Fitting a helical minibinder to a DNA repair protein

A phenylalanine, set between a proline and a glycine in an otherwise largely acidic loop, marked the binding site on methylated-DNA--protein-cysteine methyltransferase. Against it lay the second and third helices of a 75-residue minibinder. Every structure, and every verdict on whether binding rose, fell or held, came from computation rather than measurement.

Target sequence: MTLYLKQFYESPMGLLSIIVSKEGLVELDFYDPKEDAPDPFGALEQFHPYHEKVKEWLDHYFVGAPIAISFPLAPQGTAFQERVWQLLREIPYGETKTYGQLAQDLSCGSAQAVGQAVGRNPLSILVPCHRVMGKNGELTGYASGLDRKRWLLQHEGITWKEK

Starting binder: NEEEEEEDKELEKLFKKLDKMAKNPGKMSEEELDSLLIKLFKIARELKRKKRNPQLKRMIKYVQAFQRALLKKQQ

This is the structural model for those sequences.
């Protein structure tokens, strides 16, 4: 049986919504309480031990002392999307890859298709799509806004080129 | 358009059925609630993808009511 439960976390860049099931972390994404848009899981605002593990991971990330993930991940996507997200997880803290490099690693002829999958990442920060850069280190789109991407890159000591 | 109108008619039929079921969700077995929720999650994902926000908001009220009933049975 699948119950979806959510908790909130206050980050330096705004509120994060953490949605879990018994399968693991399902969604980690920025949340604007003024818009109060429903998630498609109908998650109930209740505690699960996985919320505590995710919050612990976030605490360590934001103090610059990242730790290993100690809880299951259950993002929901196509086989291609999940492969892209797995490759993103392999980009170390403080390092970057370009969309072209990711496409090459996937043996995919379309950096555009890779970019679409990167933008559909349901696990912000933890699956580090902010570490994906345009050609020549150019700052390019981020689903949660370029100001948040700049914050994350600066936090990790990464330099970038402005457009 | 004609396709969207047909989808709305089918969705309204579903909402009327859900209205009846949501009056006393505790009467449903754990297995019935689970089967229903799996179906409703799929519909809610489609409503979100198609940006059908009023219908999505209505669907989520039913989903949450049934999830609360299921949670209560597992206490």
């Amino acid at each position: 049986m699948t119950l979806y439960l959510k908790q909130f976390y206050e980050s330096p860049m705004g509120l994060l919504s953490i949605i879990v099931s018994k399968e693991g972390l399902v969604e980690l994404d920025f949340y604007d309480p003024k818009e109060d848009a429903p998630d498609p899981f109908g998650a109930l605002e209740q505690f699960h031990p996985y919320h505590e593990k995710v919050k612990e991971w976030l605490d360590h990330y934001f103090v610059g002392a990242p730790i290993a993930i100690s809880f299951p991940l259950a993002p929901q996507g196509t086989a291609f999307q999940e492969r892209v997200w797995q490759l993103l997880r392999e980009i170390p803290y403080g390092e970057t890859k370009t969309y072209g490099q990711l496409a090459q690693d996937l043996s995919c002829g379309s950096a555009q298709a890779v970019g679409q999958a990167v933008g559909r990442n349901p696990l912000s920060i933890l699956v580090p799509c902010h570490r994906v850069m345009g050609k020549n280190g150019e700052l390019t789109g981020y689903a949660s806004g370029l100001d948040r991407k700049r914050w994350l890159l600066q936090h990790e000591g990464i330099t970038w080129k402005e457009k | 358009n004609e396709e969207e109108e047909e989808e709305d008619k089918e969705l309204e039929k579903l909402f009327k059925k859900l209205d009846k079921m949501a009056k006393n969700p505790g009467k449903m077995s754990e297995e019935e609630l689970d089967s229903l929720l799996i179906k409703l999650f799929k519909i809610a994902r489609e409503l979100k993808r198609k940006k059908r926000n009023p219908q999505l908001k209505r669907m989520i009220k039913y989903v949450q009511a049934f999830q609360r009933a299921l949670l209560k049975k597992q206490q």

The first variant, p.Ile60Lys/p.Gln64Glu, changed helix 3, where Ile60 rested on the target's Pro38, Pro40 and Gly42, and Gln64 on its Gly42 and Leu44. It ranked far lower than the start. No reliable binding arrangement emerged, possibly because charged side chains are costly to bury against such a nonpolar patch.

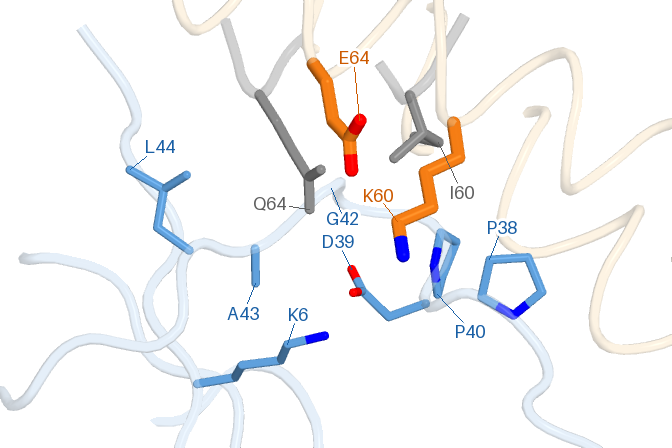
The replacements p.Ile60Lys/p.Gln64Glu near target Pro38, Pro40, Gly42 and Leu44, with old side chains gray, new ones orange and target residues blue. The close-ups each come from a single predicted structure, whose polar contacts are dashed; only those that persist from model to model count as bonds in the text.

Again from the start, p.Ile60Val/p.Leu70Ala shortened both that isoleucine and Leu70, which touched the target's Met1 and Leu3. Predicted affinity increased greatly, and this became the current lead. Val60 kept both prolines, and Ala70 kept Met1. Elsewhere, binder Arg45 gained hydrogen bonds to the target backbone and binder Lys51 a salt bridge, although binder Gln67 lost its bonds to target Tyr4 and Gly42. Smaller side chains may have let the helices settle better, but neither replacement was tested alone.

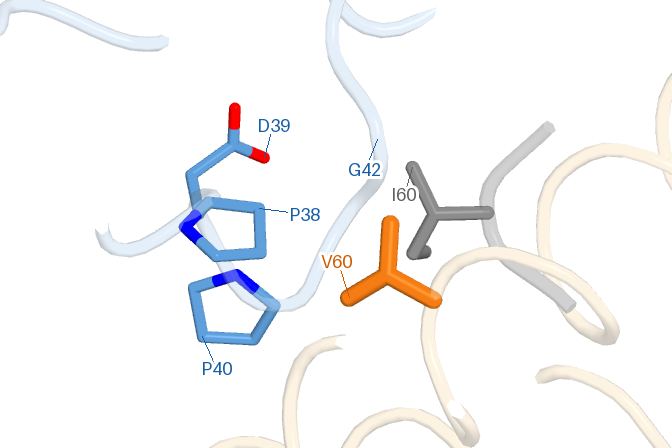
The replacement p.Ile60Val beside target Pro38, Pro40 and Gly42.

In p.Val60Leu/p.Gln64His, the valine on the target's prolines grew and the glutamine on its Gly42 became a ring. The variant underperformed badly in silico. Both new residues kept the same partners, so those contacts did not explain the drop. Binder Arg45 did trade target Val26 and Pro75 for Gln76, perhaps a sign of an altered fit.

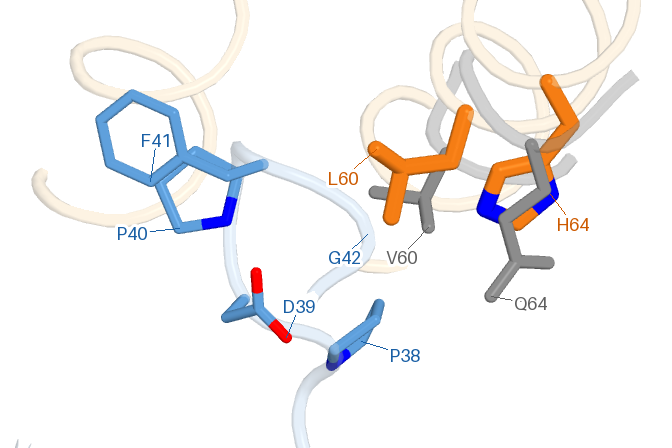
The replacements p.Val60Leu/p.Gln64His along the target loop from Pro38 to Gly42.

Farther along helix 3, p.Gln67Val/p.Gln74Met replaced glutamines that hydrogen-bonded to the backbone of target Phe41 and Met1, respectively. Predicted affinity was far lower, and the binder could not be placed with confidence. Neither new side chain can donate a hydrogen bond, which probably left those backbone groups without partners.

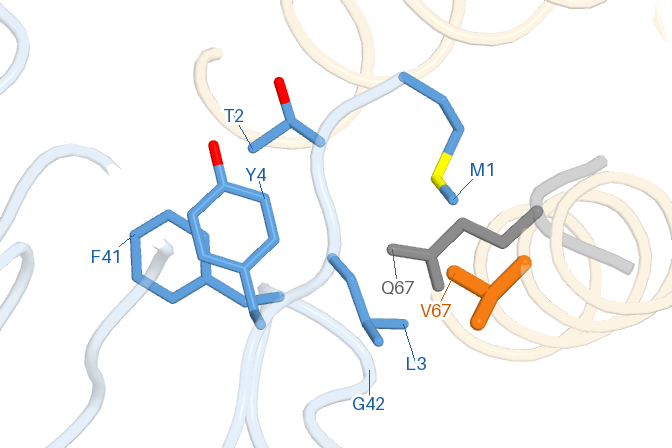
The replacement p.Gln67Val near target Tyr4, Phe41 and Gly42.

Next came p.Arg45Tyr/p.Lys51Tyr. Arg45, in helix 2, lay on target Pro40 and Phe41 while bonding to the backbone of target Val26 and Pro75, and Lys51, in the following loop, paired with target Glu35. Predicted affinity was essentially unchanged, and the current lead stayed. Tyr45 only grazed Pro40, and Tyr51 found no lasting partner. The binder shifted, losing salt bridges but gaining contact with target Met1, Leu3 and Leu44, changes that may have cancelled out.

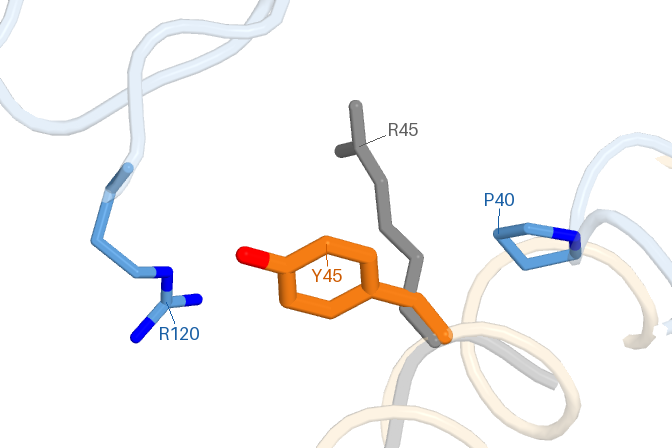
The replacement p.Arg45Tyr with target Pro40 and Arg120, the old binder overlaid on the new pose.

The variant p.Asp34Phe/p.Lys57Val altered Asp34, which had no consistent contact, and Lys57, which paired with target Asp36 and leaned on target Pro38. It ranked lower. Phe34 reached the target's Met1 and Leu3, while Val57 kept Pro38 without the salt bridge. The binder also moved, breaking the backbone bonds made by its Arg45, and the lost polar contacts plausibly outweighed the new packing.

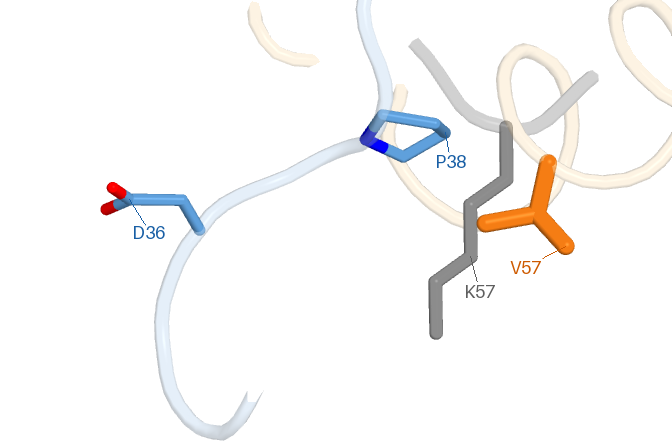
The replacement p.Lys57Val beside target Asp36 and Pro38.

With p.Arg45Ile/p.Gln67Trp, two residues that bonded to the target backbone changed: Arg45, at Val26 and Pro75, and Gln67, at Phe41. The pair was expected to hurt binding severely. No dependable complex was modelled. Tryptophan may have been too bulky beside the loop, though this variant could not separate that from the loss of the arginine.

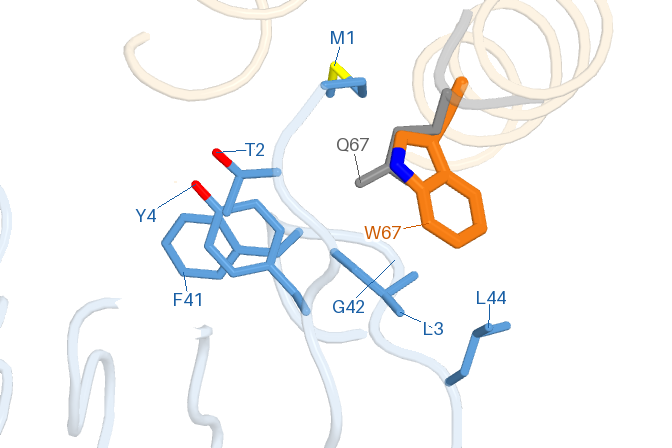
The replacement p.Gln67Trp among target Leu3, Tyr4, Phe41, Gly42 and Leu44.

Both residues replaced in p.Arg45Met/p.Val60Asp touched target Pro40, with the valine also covering target Pro38. Predicted affinity decreased. Met45 met the target's Phe41 and Gln76, while Asp60 touched its Pro38 and bonded to its Gly42 backbone. In the shifted complex, Pro40 lost both these positions as well as binder Ala44 and Lys48, suggesting that a new hydrogen bond was poor compensation for uncovering the proline.

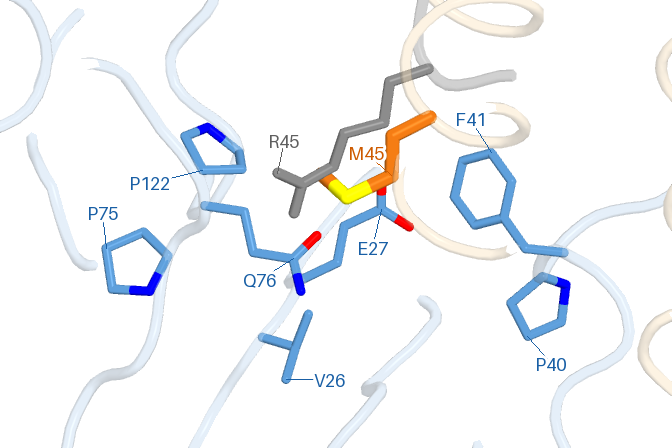
The replacement p.Arg45Met near target Val26, Pro40, Phe41, Pro75 and Gln76.

The variant p.Asp34Glu/p.Gln67Arg lengthened the unengaged Asp34 and replaced the glutamine bonded to the backbone of target Phe41. It outperformed the current lead in silico and took its place. Glu34 touched target Met1 and bonded to the backbone of target Thr2. Arg67 also lay against Met1, while bonding to the target backbone at Phe41 and Gly42. Extra reach with a polar tip probably helped at one or both positions.

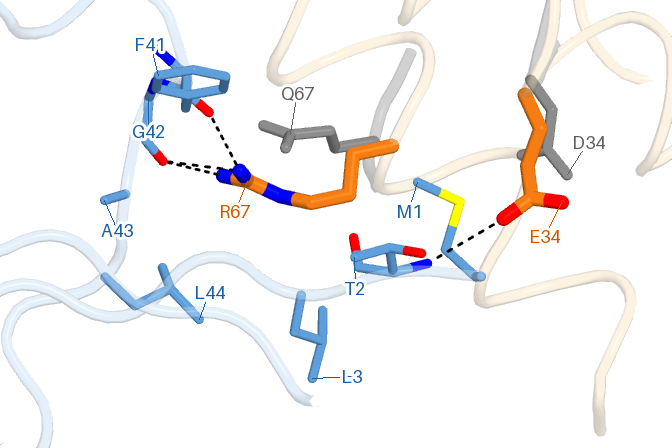
The replacements p.Asp34Glu/p.Gln67Arg with target Met1, Thr2, Phe41 and Gly42.

On that background, p.Arg45Ile/p.Arg49Tyr exchanged two arginines in helix 2: Arg45, with its backbone bonds and loop packing, and Arg49, which sat against the like-charged target Arg120. Predicted affinity was higher, and both replacements were carried forward. Ile45 held on to target Pro40 and Phe41 without hydrogen bonds, and Tyr49 lay against Arg120, presumably easing repulsion. The tolerance of isoleucine here also pointed to Trp67 as the likelier problem in the earlier pairing.

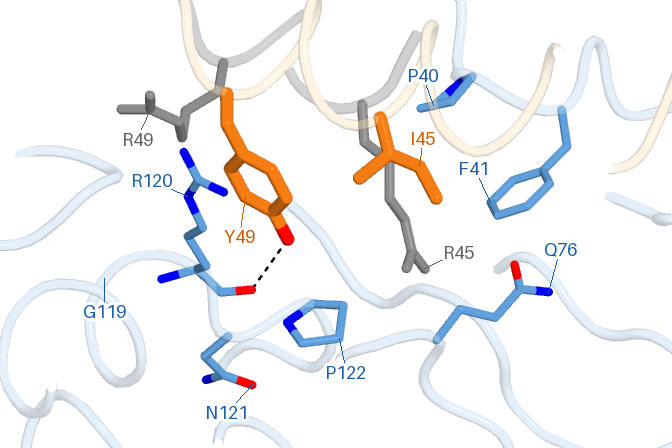
The replacements p.Arg45Ile/p.Arg49Tyr with target Pro40, Phe41 and Arg120.

At the beginning of helix 3, p.Asn53Lys/p.Leu56Gln changed an asparagine hydrogen-bonded to target Glu35 and a leucine resting on target Pro38. This variant ranked far lower and gave no convincing placement. Lysine might seem a natural partner for glutamate, but any attraction apparently failed to make up for losing the short hydrogen-bonding side chain, the nonpolar cover on the proline, or both.

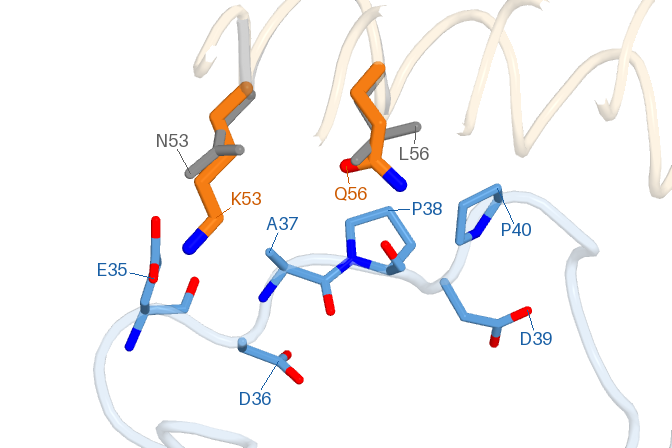
The replacements p.Asn53Lys/p.Leu56Gln near target Glu35 and Pro38, the variant overlaid on the earlier pose.

In p.Ser35Lys/p.Phe41Trp, the serine had no regular partner, whereas the binder's Phe41 nestled against the target's Tyr4 and Phe41. Predicted affinity decreased sharply. Lys35 remained unengaged, and Trp41 kept both aromatic partners while adding target Thr2, so the contacts offered no clear explanation. The larger ring may have fitted awkwardly, though an effect of the lysine could not be excluded.

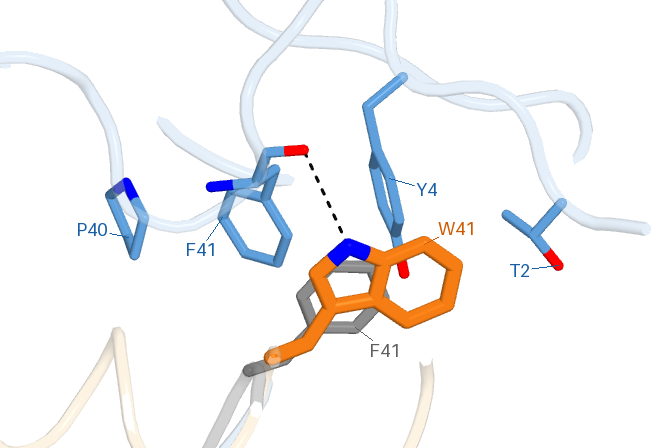
The binder replacement p.Phe41Trp against target Thr2, Tyr4 and Phe41.

The variant p.Glu46Lys/p.Lys48Gln changed two charges on helix 2. Glu46 formed a salt bridge with target Arg120, and Lys48 bridged to target Glu27 and Asp29 while lying across target Pro40. It underperformed by a wide margin in silico. The binder adopted a different pose, with Lys46 merely brushing target Glu10 and Gln48 target Pro12. The original complementary charges had probably helped to orient the helix.

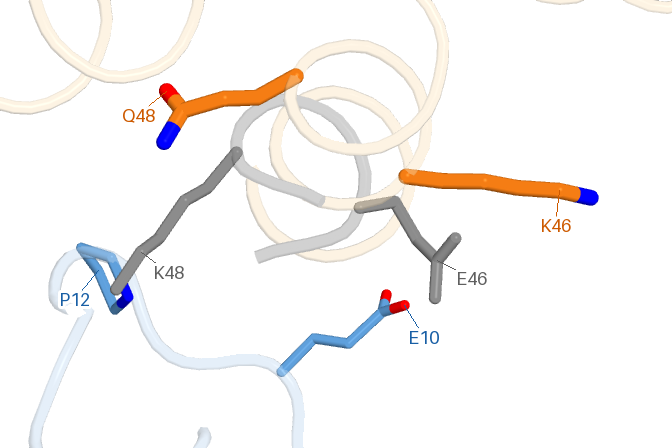
The replacements p.Glu46Lys/p.Lys48Gln near target Glu10 and Pro12, the old binder overlaid on the new pose.

Two starting residues returned in p.Tyr49Arg/p.Arg67Gln. Tyr49 had rested on target Arg120, while Arg67 had touched target Met1 and Leu44 and bonded to target Gly42. Predicted affinity was lower. Gln67 bonded to the target backbone at Tyr4, Phe41 and Gly42, but Arg49 scarcely reached Arg120, and the salt bridges from binder Glu46 to Arg120 and from binder Lys48 to target Glu27 disappeared. Renewed repulsion may have cost more than the extra hydrogen bonds supplied.

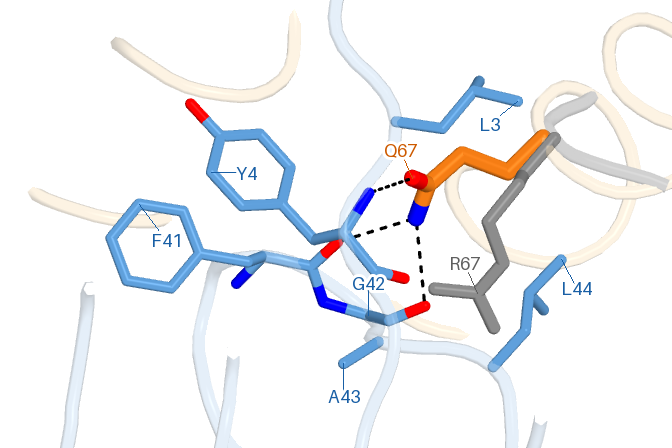
The replacement p.Arg67Gln with target Leu3, Tyr4, Phe41, Gly42 and Leu44, the old binder overlaid on the new pose.

The pair p.Phe41Met/p.Lys48Gly revisited the binder's ring against target Tyr4 and Phe41 and its lysine beside target Glu27, Asp29 and Pro40. It was expected to hurt binding greatly, and no trustworthy pose was found. Methionine lacks a flat aromatic face, while glycine forms no salt bridge and tends to weaken helices, so either could have been responsible.

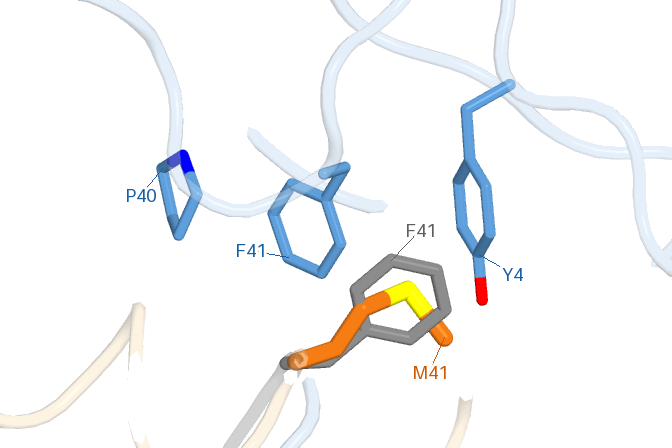
The binder replacement p.Phe41Met beside target Tyr4, Pro40 and Phe41.

In p.Glu34Met/p.Leu56Val, the glutamate had by now been touching target Met1 and bonding to its backbone, and the leucine had covered target Pro38. The variant ranked far below the current lead, with its position on the target uncertain. Methionine probably could not replace the hydrogen bond, and the shorter valine may have fallen short of the proline.

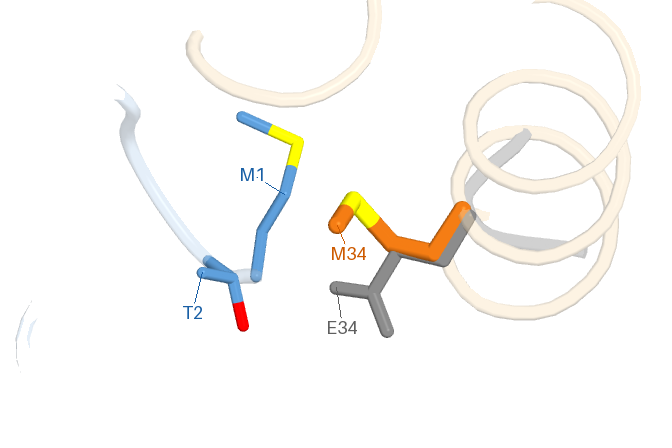
The replacement p.Glu34Met near target Met1 and Thr2, the variant overlaid on the earlier pose.

The best design overall carried p.Asp34Glu/p.Arg45Ile/p.Arg49Tyr/p.Ile60Val/p.Gln67Arg/p.Leu70Ala. Its predicted affinity was far higher than that of the start, and its interface was modelled with confidence.

Final binder: NEEEEEEDKELEKLFKKLDKMAKNPGKMSEEELESLLIKLFKIAIELKYKKRNPQLKRMVKYVQAFRRAALKKQQ

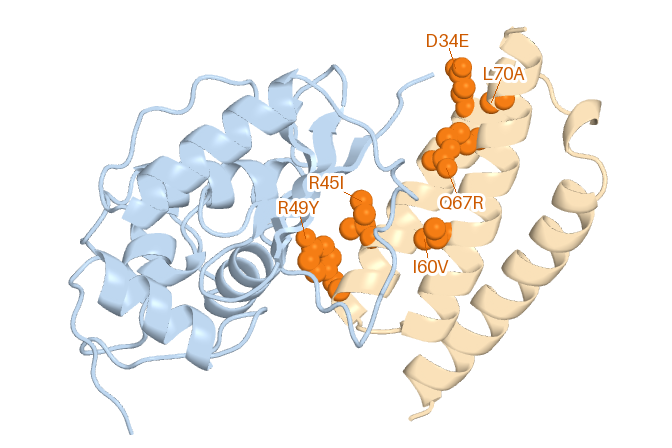
The whole final complex, with the target pale blue, the binder pale orange and side chains that differ from the start as orange spheres.

The predictions favored a binder that covered the target's Pro38, Pro40 and Phe41 with closely fitting nonpolar side chains: Phe41, Ala44, Ile45, Leu56 and Val60. Around that core, they favored complementary polar partners, with binder Lys48 facing target Glu27 and Asp29, binder Asn53 facing target Glu35, and binder Glu46 and a neutral Tyr49 facing target Arg120. Near the target's Met1, the preferred binder combined a small Ala70 with long side chains able to bond to the backbone, Glu34 and Arg67.

Because replacements came in pairs, the warnings for single positions remained inferences. The predictions disfavored variants with a charge or leucine at binder position 60, valine or tryptophan at 67, nonpolar residues at 34, or substitutes for the binder's Phe41, Lys48 and Leu56. They also gave no reliable reward for extra contacts, particularly when these came at the expense of proline packing or salt bridges.